# Shaping a nanobody against an ASCH domain-containing protein

A lysine on a loop of the target, a bacterial ASCH domain-containing protein, sat at the heart of the modeled site, met by acidic side chains and backbone atoms of a nanobody. Every structure and change in binding described here was predicted rather than measured.

Target sequence: MKGLIIKPNWADLILSGKKTWEIRGSNTKIRGTIALIKSGTGMIFGTAVLTKSFHVTQTALDQGFRNHRIPETVEITYEKPHVWELTAVKRFEEPIPYTHPKGAVIWVNLPDELF

Starting nanobody: QVQLVESGGGLVQAGGSLRLSCAASGRTSNIIQMGWYRQAPGKQRELVAAISTGGGTNYGDFVKGRFTISRGNAKNTVYLQMNSLSVEDTAVYYCAADDDLLPPSYGDDNFLFDYWGQGTQVTVSS

A model of the two together, with the target as the first chain:
């Protein structure tokens, strides 16, 4: 299973179901169930289903606060911003430890046995 | 606002050692990781080492046990002990810090860290 590394406060918005659009600078071909990792914790806090990856305009970002939860005070400067759409979020009652692969900063390959 | 100041770079012979230091100042209470990136001429920045506030560490694959990141007694200082240096380790080394109050960094550089030092040159001679 693939794990996505996300800053803790932004991961909590996803885990609560409030944030369905993770904004990244590029497309991803990864789909299906992914683990949600809080950056710097060594722990998995839940899962979500990555359903789509699509390019968006700045106008769509400006109008999309309900989905991405990024305040207007934050400038999104990606040349080609993409939405990674997340659904079916499941928050674990207890976070699960994992072994962080050397050099991983965005994606982590996780053994299926952890779940 | 966080400022990062590196020290300890310089010229060293192959096989030698250096210790880099980085001190963070300013609004540091929400820093969740600190670490080091490097950039050689014509190459992209790459993770060298990071340490979280909980003590967890992350090393780049090229480190292969030669470098050790540690946290000083003051929480806002990190060290990088670099052993068995080779000419391939020649680069500018940047201290970096990750702030939980900021969303992921947005821009052409897809780095996870929010604050960066000015960099310190490490040159390894044969």
């Amino acid at each position: 299973m693939k794990g996505l590394i996300i800053k803790p406060n932004w991961a909590d918005l996803i885990l609560s179901g409030k944030k369905t659009w993770e904004i990244r600078g590029s497309n991803t071909k990864i789909r299906g169930t992914i683990a949600l990792i809080k950056s710097g914790t060594g722990m998995i806090f839940g899962t979500a289903v990555l359903t789509k990856s699509f390019h968006v305009t700045q106008t769509a970002l400006d109008q999309g606060f309900r989905n991405h939860r990024i305040p207007e005070t934050v400038e999104i400067t990606y040349e080609k911003p993409h939405v990674w759409e997340l659904t079916a979020v499941k928050r674990f009652e207890e976070p699960i430890p994992y072994t962080h692969p050397k050099g991983a900063v965005i994606w982590v390959n996780l053994p299926d046995e952890l779940f | 606002q966080v400022q990062l100041v590196e020290s300890g770079g310089g010229l060293v012979q192959a096989g030698g050692s250096l210790r880099l230091s980085c001190a963070a100042s300013g609004r540091t209470s929400n820093i969740i990781q600190m670490g080091w990136y490097r950039q050689a001429p014509g190459k992209q920045r790459e993770l060298v080492a990071a340490i979280s506030t909980g003590g967890g560490t992350n090393y780049g694959d090229f480190v292969k046990g030669r470098f050790t990141i540690s946290r000083g007694n003051a929480k806002n200082t990190v060290y990088l002990q670099m052993n068995s240096l080779s000419v391939e380790d020649t680069a500018v080394y940047y201290c970096a810090a990750d702030d939980d109050l900021l969303p992921p960094s947005y821009g052409d550089d897809n780095f996870l860290f929010d604050y960066w030092g000015q960099g310190t040159q490490v040159t390894v001679s044969s």

Numbering runs sequentially along each chain, without an antibody scheme. Target residues are labeled as such, and all others belong to the nanobody.

At the start, Asp98 and Asp114 of the CDR3 loop formed salt bridges with that lysine, target Lys7. CDR3 also covered target Trp10 and Tyr78, while CDR2 met the loops around target Gly40 and Gly103.

## The loops around the site

With p.Gly56Ile and p.Tyr106Arg, the predicted association with the target seemed to improve. In CDR2, Ile56 rested against target Thr41, where glycine had made no lasting contact. Arg106 only grazed target Thr77 and Tyr78, giving up the tyrosine's packing against the latter. The added CDR2 surface may have helped, but neither substitution was tried alone. Both entered the running best.

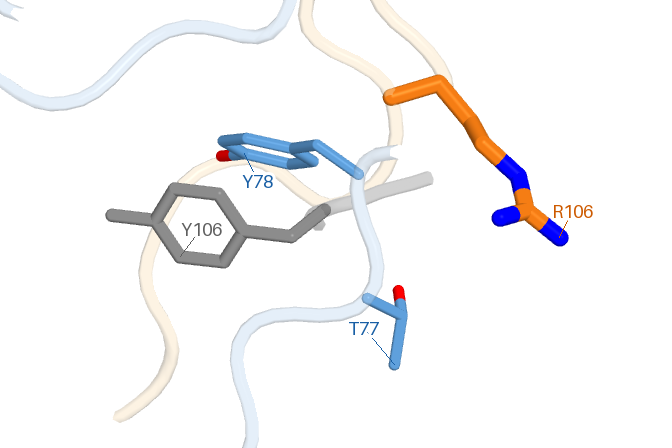
The p.Tyr106Arg site near target Thr77 and Tyr78, old binder overlaid on the new pose, with the old side chain gray, the new orange and target residues blue. These views use one predicted model apiece and draw its polar contacts as dashes; some don't hold up in repeat predictions, and the text doesn't count them.

When p.Ile32Glu was modeled, the complex was greatly destabilized. In the running best, this CDR1 isoleucine lay against target Lys7, whereas the variant had no reliable placement. Nonpolar packing may have suited this spot better than another charge, even beside a lysine.

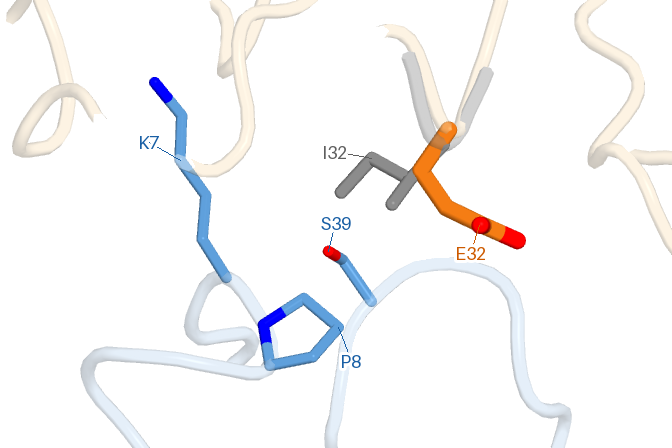
The p.Ile32Glu site with target Lys7, Pro8 and Ser39.

For p.Ser52Thr with p.Ser105Trp, the computed effect was strongly unfavorable for binding. Ser52 had hydrogen-bonded to the backbone of target Gly40, and Ser105 had brushed target Tyr78. Added bulk at either position could have been responsible, but the variant's pose was too uncertain to tell.

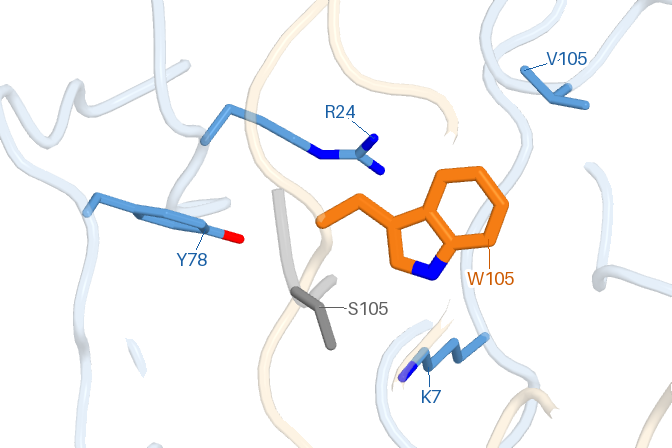
The p.Ser105Trp site with target Lys7, Arg24, Tyr78 and Val105.

The call for p.Asn58Gln with p.Ser105Val was that predicted binding went down. Gln58 still lay against target His100 but lost asparagine's hydrogen bonds to the backbone of target Gly103 and Ala104. Val105 remained marginal, like the serine. The extra methylene plausibly carried the amide past its partners.

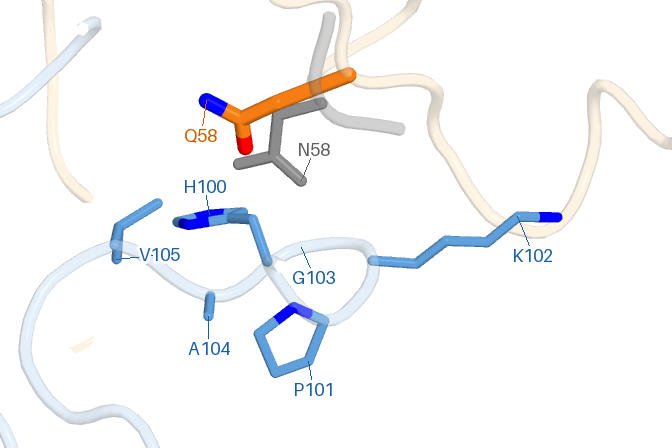
The p.Asn58Gln site beside the target loop from His100 to Val105.

## Along CDR3

The variant with p.Asp99Phe and p.Arg106Tyr fell far below the running best in predicted binding. The backbone of Asp99 had bonded to target Lys7, while Arg106 had hardly engaged the target. No dependable pose emerged, so disruption of the loop by phenylalanine remained a conjecture.

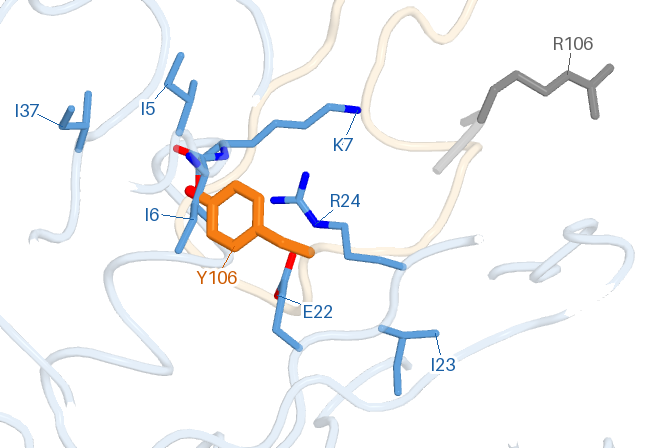
The p.Arg106Tyr site, overlaid on the earlier pose, with target residues including Lys7, Glu22 and Arg24.

Our calculations indicated that p.Asp100Tyr with p.Leu102Asp strongly disfavored complex formation. Asp100 had nestled against target Pro8 and Asn9, and the Leu102 backbone had bonded to target Lys7 and Trp10. The variant could not be placed with confidence. A bulky ring and a relocated charge may have distorted this closely fitted stretch.

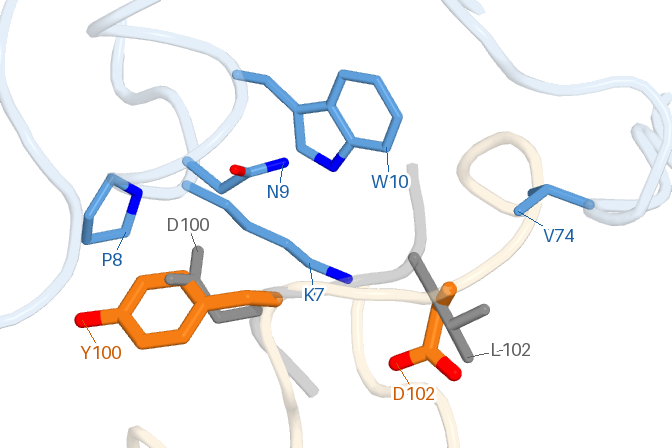
The p.Asp100Tyr and p.Leu102Asp sites, overlaid on the earlier pose, with target Lys7 to Trp10 and Val74.

With p.Asp108Gln, the predicted association seemed to hold. Aspartate had skimmed target Gly25, Ser26 and Ile106, and glutamine skimmed only target Ser26. The charge apparently mattered little at this edge, and the substitution was not kept.

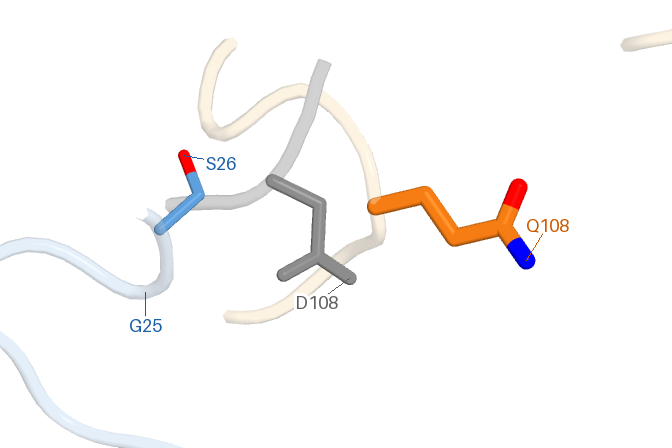
The p.Asp108Gln site with target Gly25 and Ser26.

When p.Pro104Tyr was modeled, the complex was stabilized. Proline had leaned on target Arg24 and made a backbone hydrogen bond to target Tyr78. Tyrosine spread across target Ile6, Lys7 and Arg24. Nearby, Asp100 gained a hydrogen bond to target Asn9 and Ser105 settled against target Ile76, although Ile56 left target Thr41 and Pro103 lost its bond to target Lys7. Relief from proline's rigidity may have let the loop reseat. Tyr104 joined the running best.

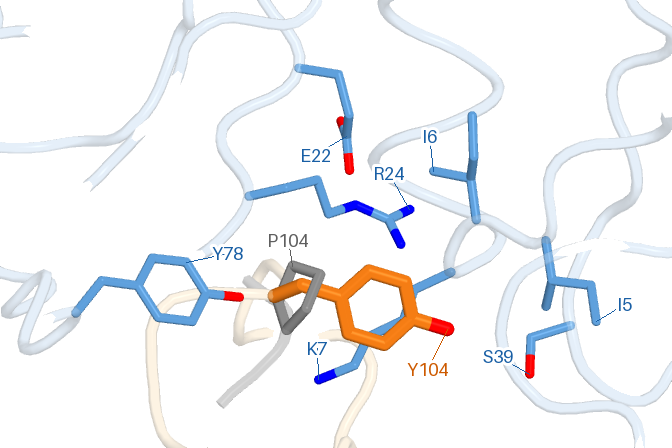
The p.Pro104Tyr site with target residues including Ile6, Lys7, Arg24 and Tyr78.

For p.Asp98Glu with p.Phe111Ser, the computed effect was favorable for binding. Asp98 by now scarcely reached target Lys7 and Ser39, whereas the longer glutamate lay along the lysine and hydrogen-bonded to the serine. Neither residue at position 111 made steady contact, though Leu112 gained packing against target Val105. Greater reach was a plausible explanation, but an indirect effect of Ser111 could not be excluded. Both were carried forward.

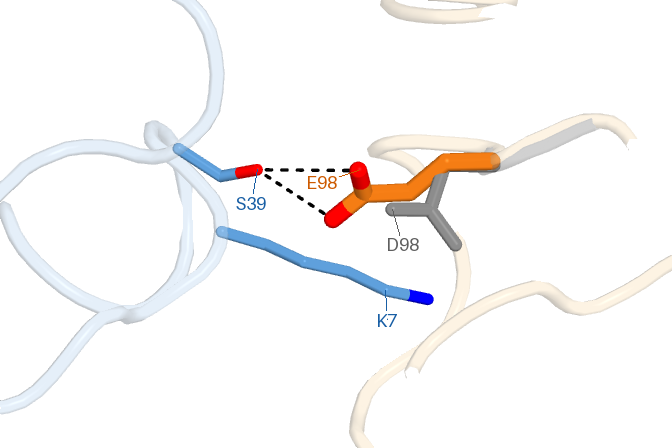
The p.Asp98Glu site with target Lys7 and Ser39.

## CDR2 and the target's His100 loop

The call for p.Asn58Leu with p.Asp100Thr was that predicted binding dropped sharply. Leucine stayed against target His100 but could not replace asparagine's hydrogen bonds to target His100, Gly103 and Ala104. Threonine only brushed the stretch where Asp100 had bonded to target Asn9 and Trp10. Two polar networks disappeared together, so their shares of the loss were unknown.

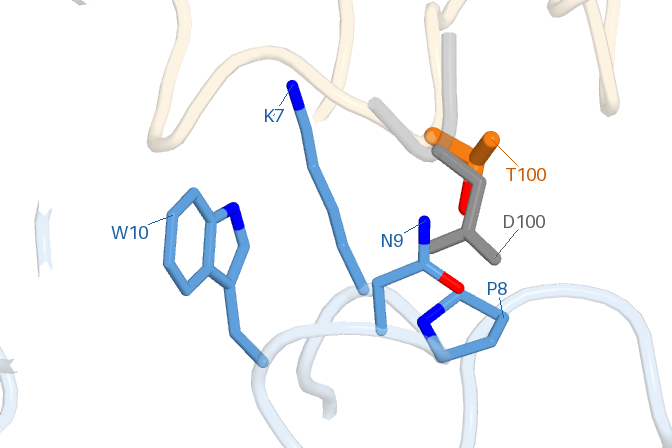
The p.Asp100Thr site with target Lys7, Pro8, Asn9 and Trp10.

The variant with p.Asn58Glu and p.Arg106Pro greatly underperformed the running best in modeled binding. Glu58 kept a bond to target Gly103 but shifted from target His100 to Lys102, and neighboring Tyr59 lost its backbone bond to target Gly103. Pro106 gave up arginine's contact with target Thr77. Either disturbance could have been costly.

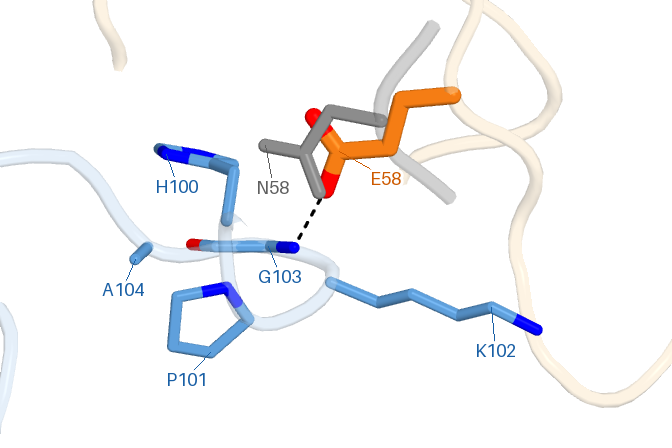
The p.Asn58Glu site beside target His100 to Ala104.

Our calculations indicated that p.Tyr59Gln was neutral toward complex formation. Both residues made the same backbone-to-backbone hydrogen bond with target Gly103, which probably explained why the side chain could change. The running best retained tyrosine.

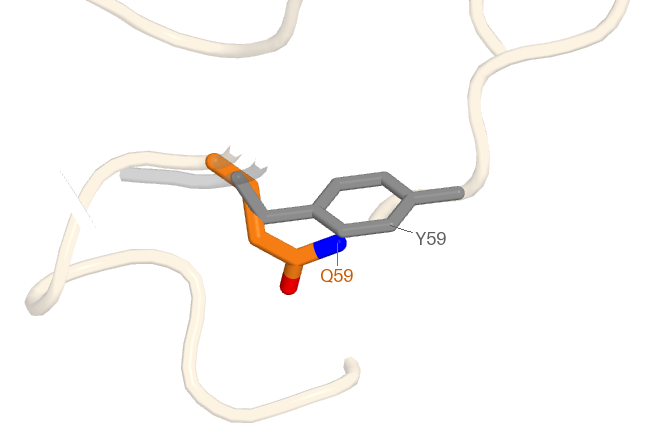
The p.Tyr59Gln site, with no target residue near enough to be drawn.

## CDR3 around target Arg24 and Trp10

With p.Tyr104His, the predicted association seemed to hold. Histidine lost tyrosine's contacts with target Ile6, Lys7 and Tyr78, but stayed against target Arg24 and hydrogen-bonded to it. A smaller polar ring appeared sufficient, though it was not adopted.

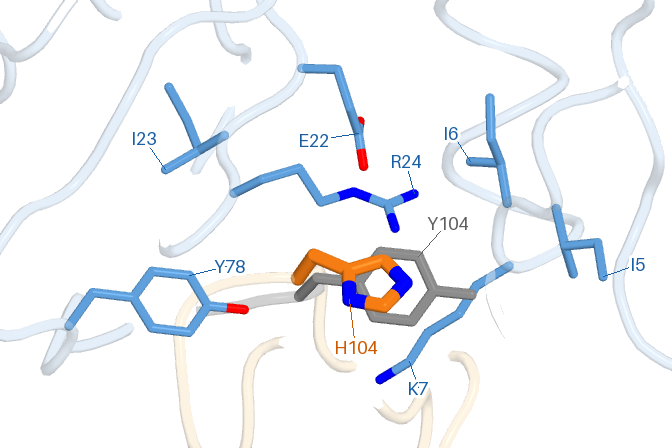
The p.Tyr104His site with target residues including Ile6, Lys7, Arg24 and Tyr78.

When p.Leu112Tyr was modeled, the complex was destabilized. Leucine had fitted against target Val105 and Ile106, while tyrosine merely grazed target Lys7 and Val105. This aliphatic patch seemed to suit a branched hydrocarbon better than a larger ring with a polar tip.

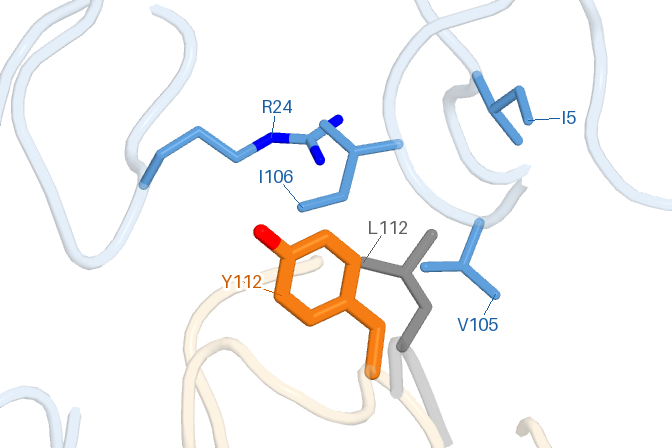
The p.Leu112Tyr site with target Ile5, Arg24, Val105 and Ile106.

For p.Tyr104Gly with p.Arg106Tyr, the computed effect was neutral for binding. Glycine surrendered the ring's packing against target Ile6, Lys7 and Arg24, and Ser105 lost its hold on target Ile76 to Tyr78. Tyr106 lay against target Ile76, whereas arginine had met target Thr77. The lost contacts did not explain the level result: perhaps Tyr106 compensated, or position 104 mainly benefited from not being proline. Neither substitution was kept.

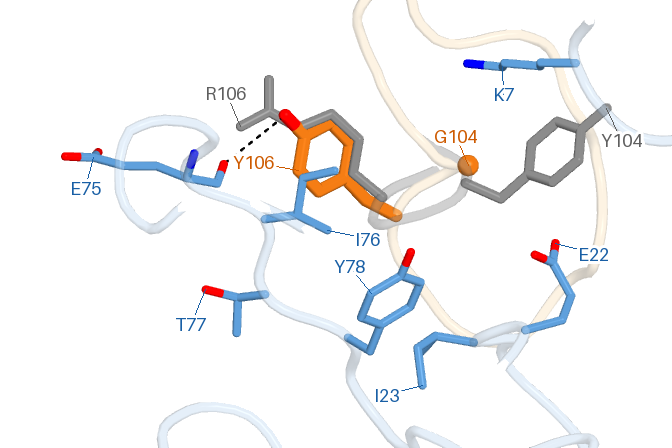
The p.Tyr104Gly and p.Arg106Tyr sites with target residues including Lys7, Ile76, Thr77 and Tyr78.

The call for p.Asp100Glu was that predicted binding fell steeply. Aspartate had fitted against target Pro8 and Asn9, with hydrogen bonds to target Asn9 and Trp10. Glutamate made only glancing contacts. Since the charge was unchanged, this lone substitution pointed to side-chain length as the constraint.

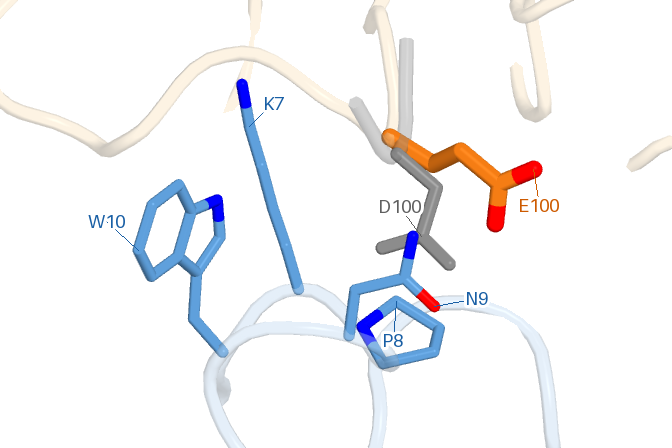
The p.Asp100Glu site with target Lys7, Pro8, Asn9 and Trp10.

The variant with p.Pro103Leu and p.Asn110Met underperformed the running best in predicted binding. Leu103 kept proline's contacts with target Trp10 and Ile70 and exchanged target Val74 for Ile76 and Tyr78. Met110 pressed against target Val105, which asparagine had only brushed. Across the interface, Asp61 gained a salt bridge to target Lys102, but Asn58 lost its bonds to target Gly103 and Ala104. The extra packing may have shifted the nanobody at CDR2's expense.

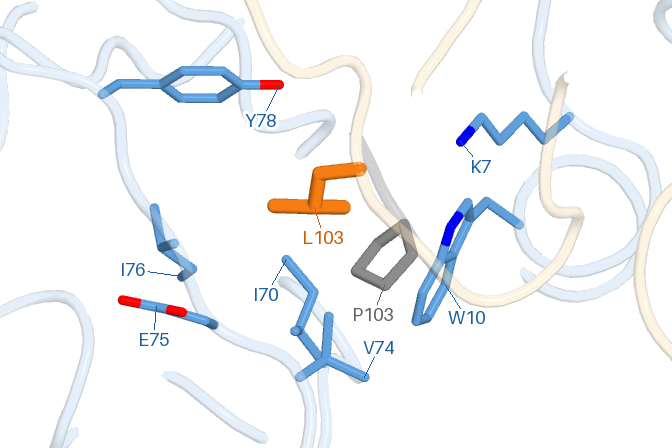
The p.Pro103Leu site with target residues including Trp10, Ile70, Val74, Ile76 and Tyr78.

## The whole interface

The best design carried p.Gly56Ile, p.Asp98Glu, p.Pro104Tyr, p.Tyr106Arg and p.Phe111Ser. It ranked far above the start in predicted binding, and its interface was modeled with confidence.

Final nanobody: QVQLVESGGGLVQAGGSLRLSCAASGRTSNIIQMGWYRQAPGKQRELVAAISTGGITNYGDFVKGRFTISRGNAKNTVYLQMNSLSVEDTAVYYCAAEDDLLPYSRGDDNSLFDYWGQGTQVTVSS

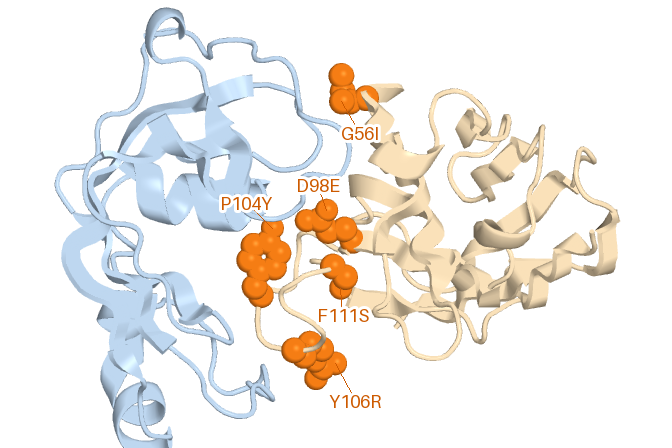
The final complex, with the target pale blue, the nanobody pale orange and side chains that differ from the start as orange spheres.

The predictions favored a binder that surrounded target Lys7 with Glu98, an Asp114 salt bridge and the backbones of Asp99 and Leu102. They favored short polar side chains at two anchors: aspartate at position 100, against target Asn9, and probably asparagine at 58, against the target's His100 loop, although Asn58 was only ever replaced alongside another residue. Aliphatic side chains suited positions 32 and 112, and possibly 56. The best design also kept a small Ser52 at target Gly40 and Pro103 against target Trp10.

Position 104 did better with tyrosine than proline but accepted histidine, and positions 59 and 108 tolerated glutamine. The predictions argued against lengthening Asp100, replacing Asn58, placing an acid at 32 or putting a bulky polar ring at 112, and against extra packing that came at the cost of hydrogen bonds to the target's backbone.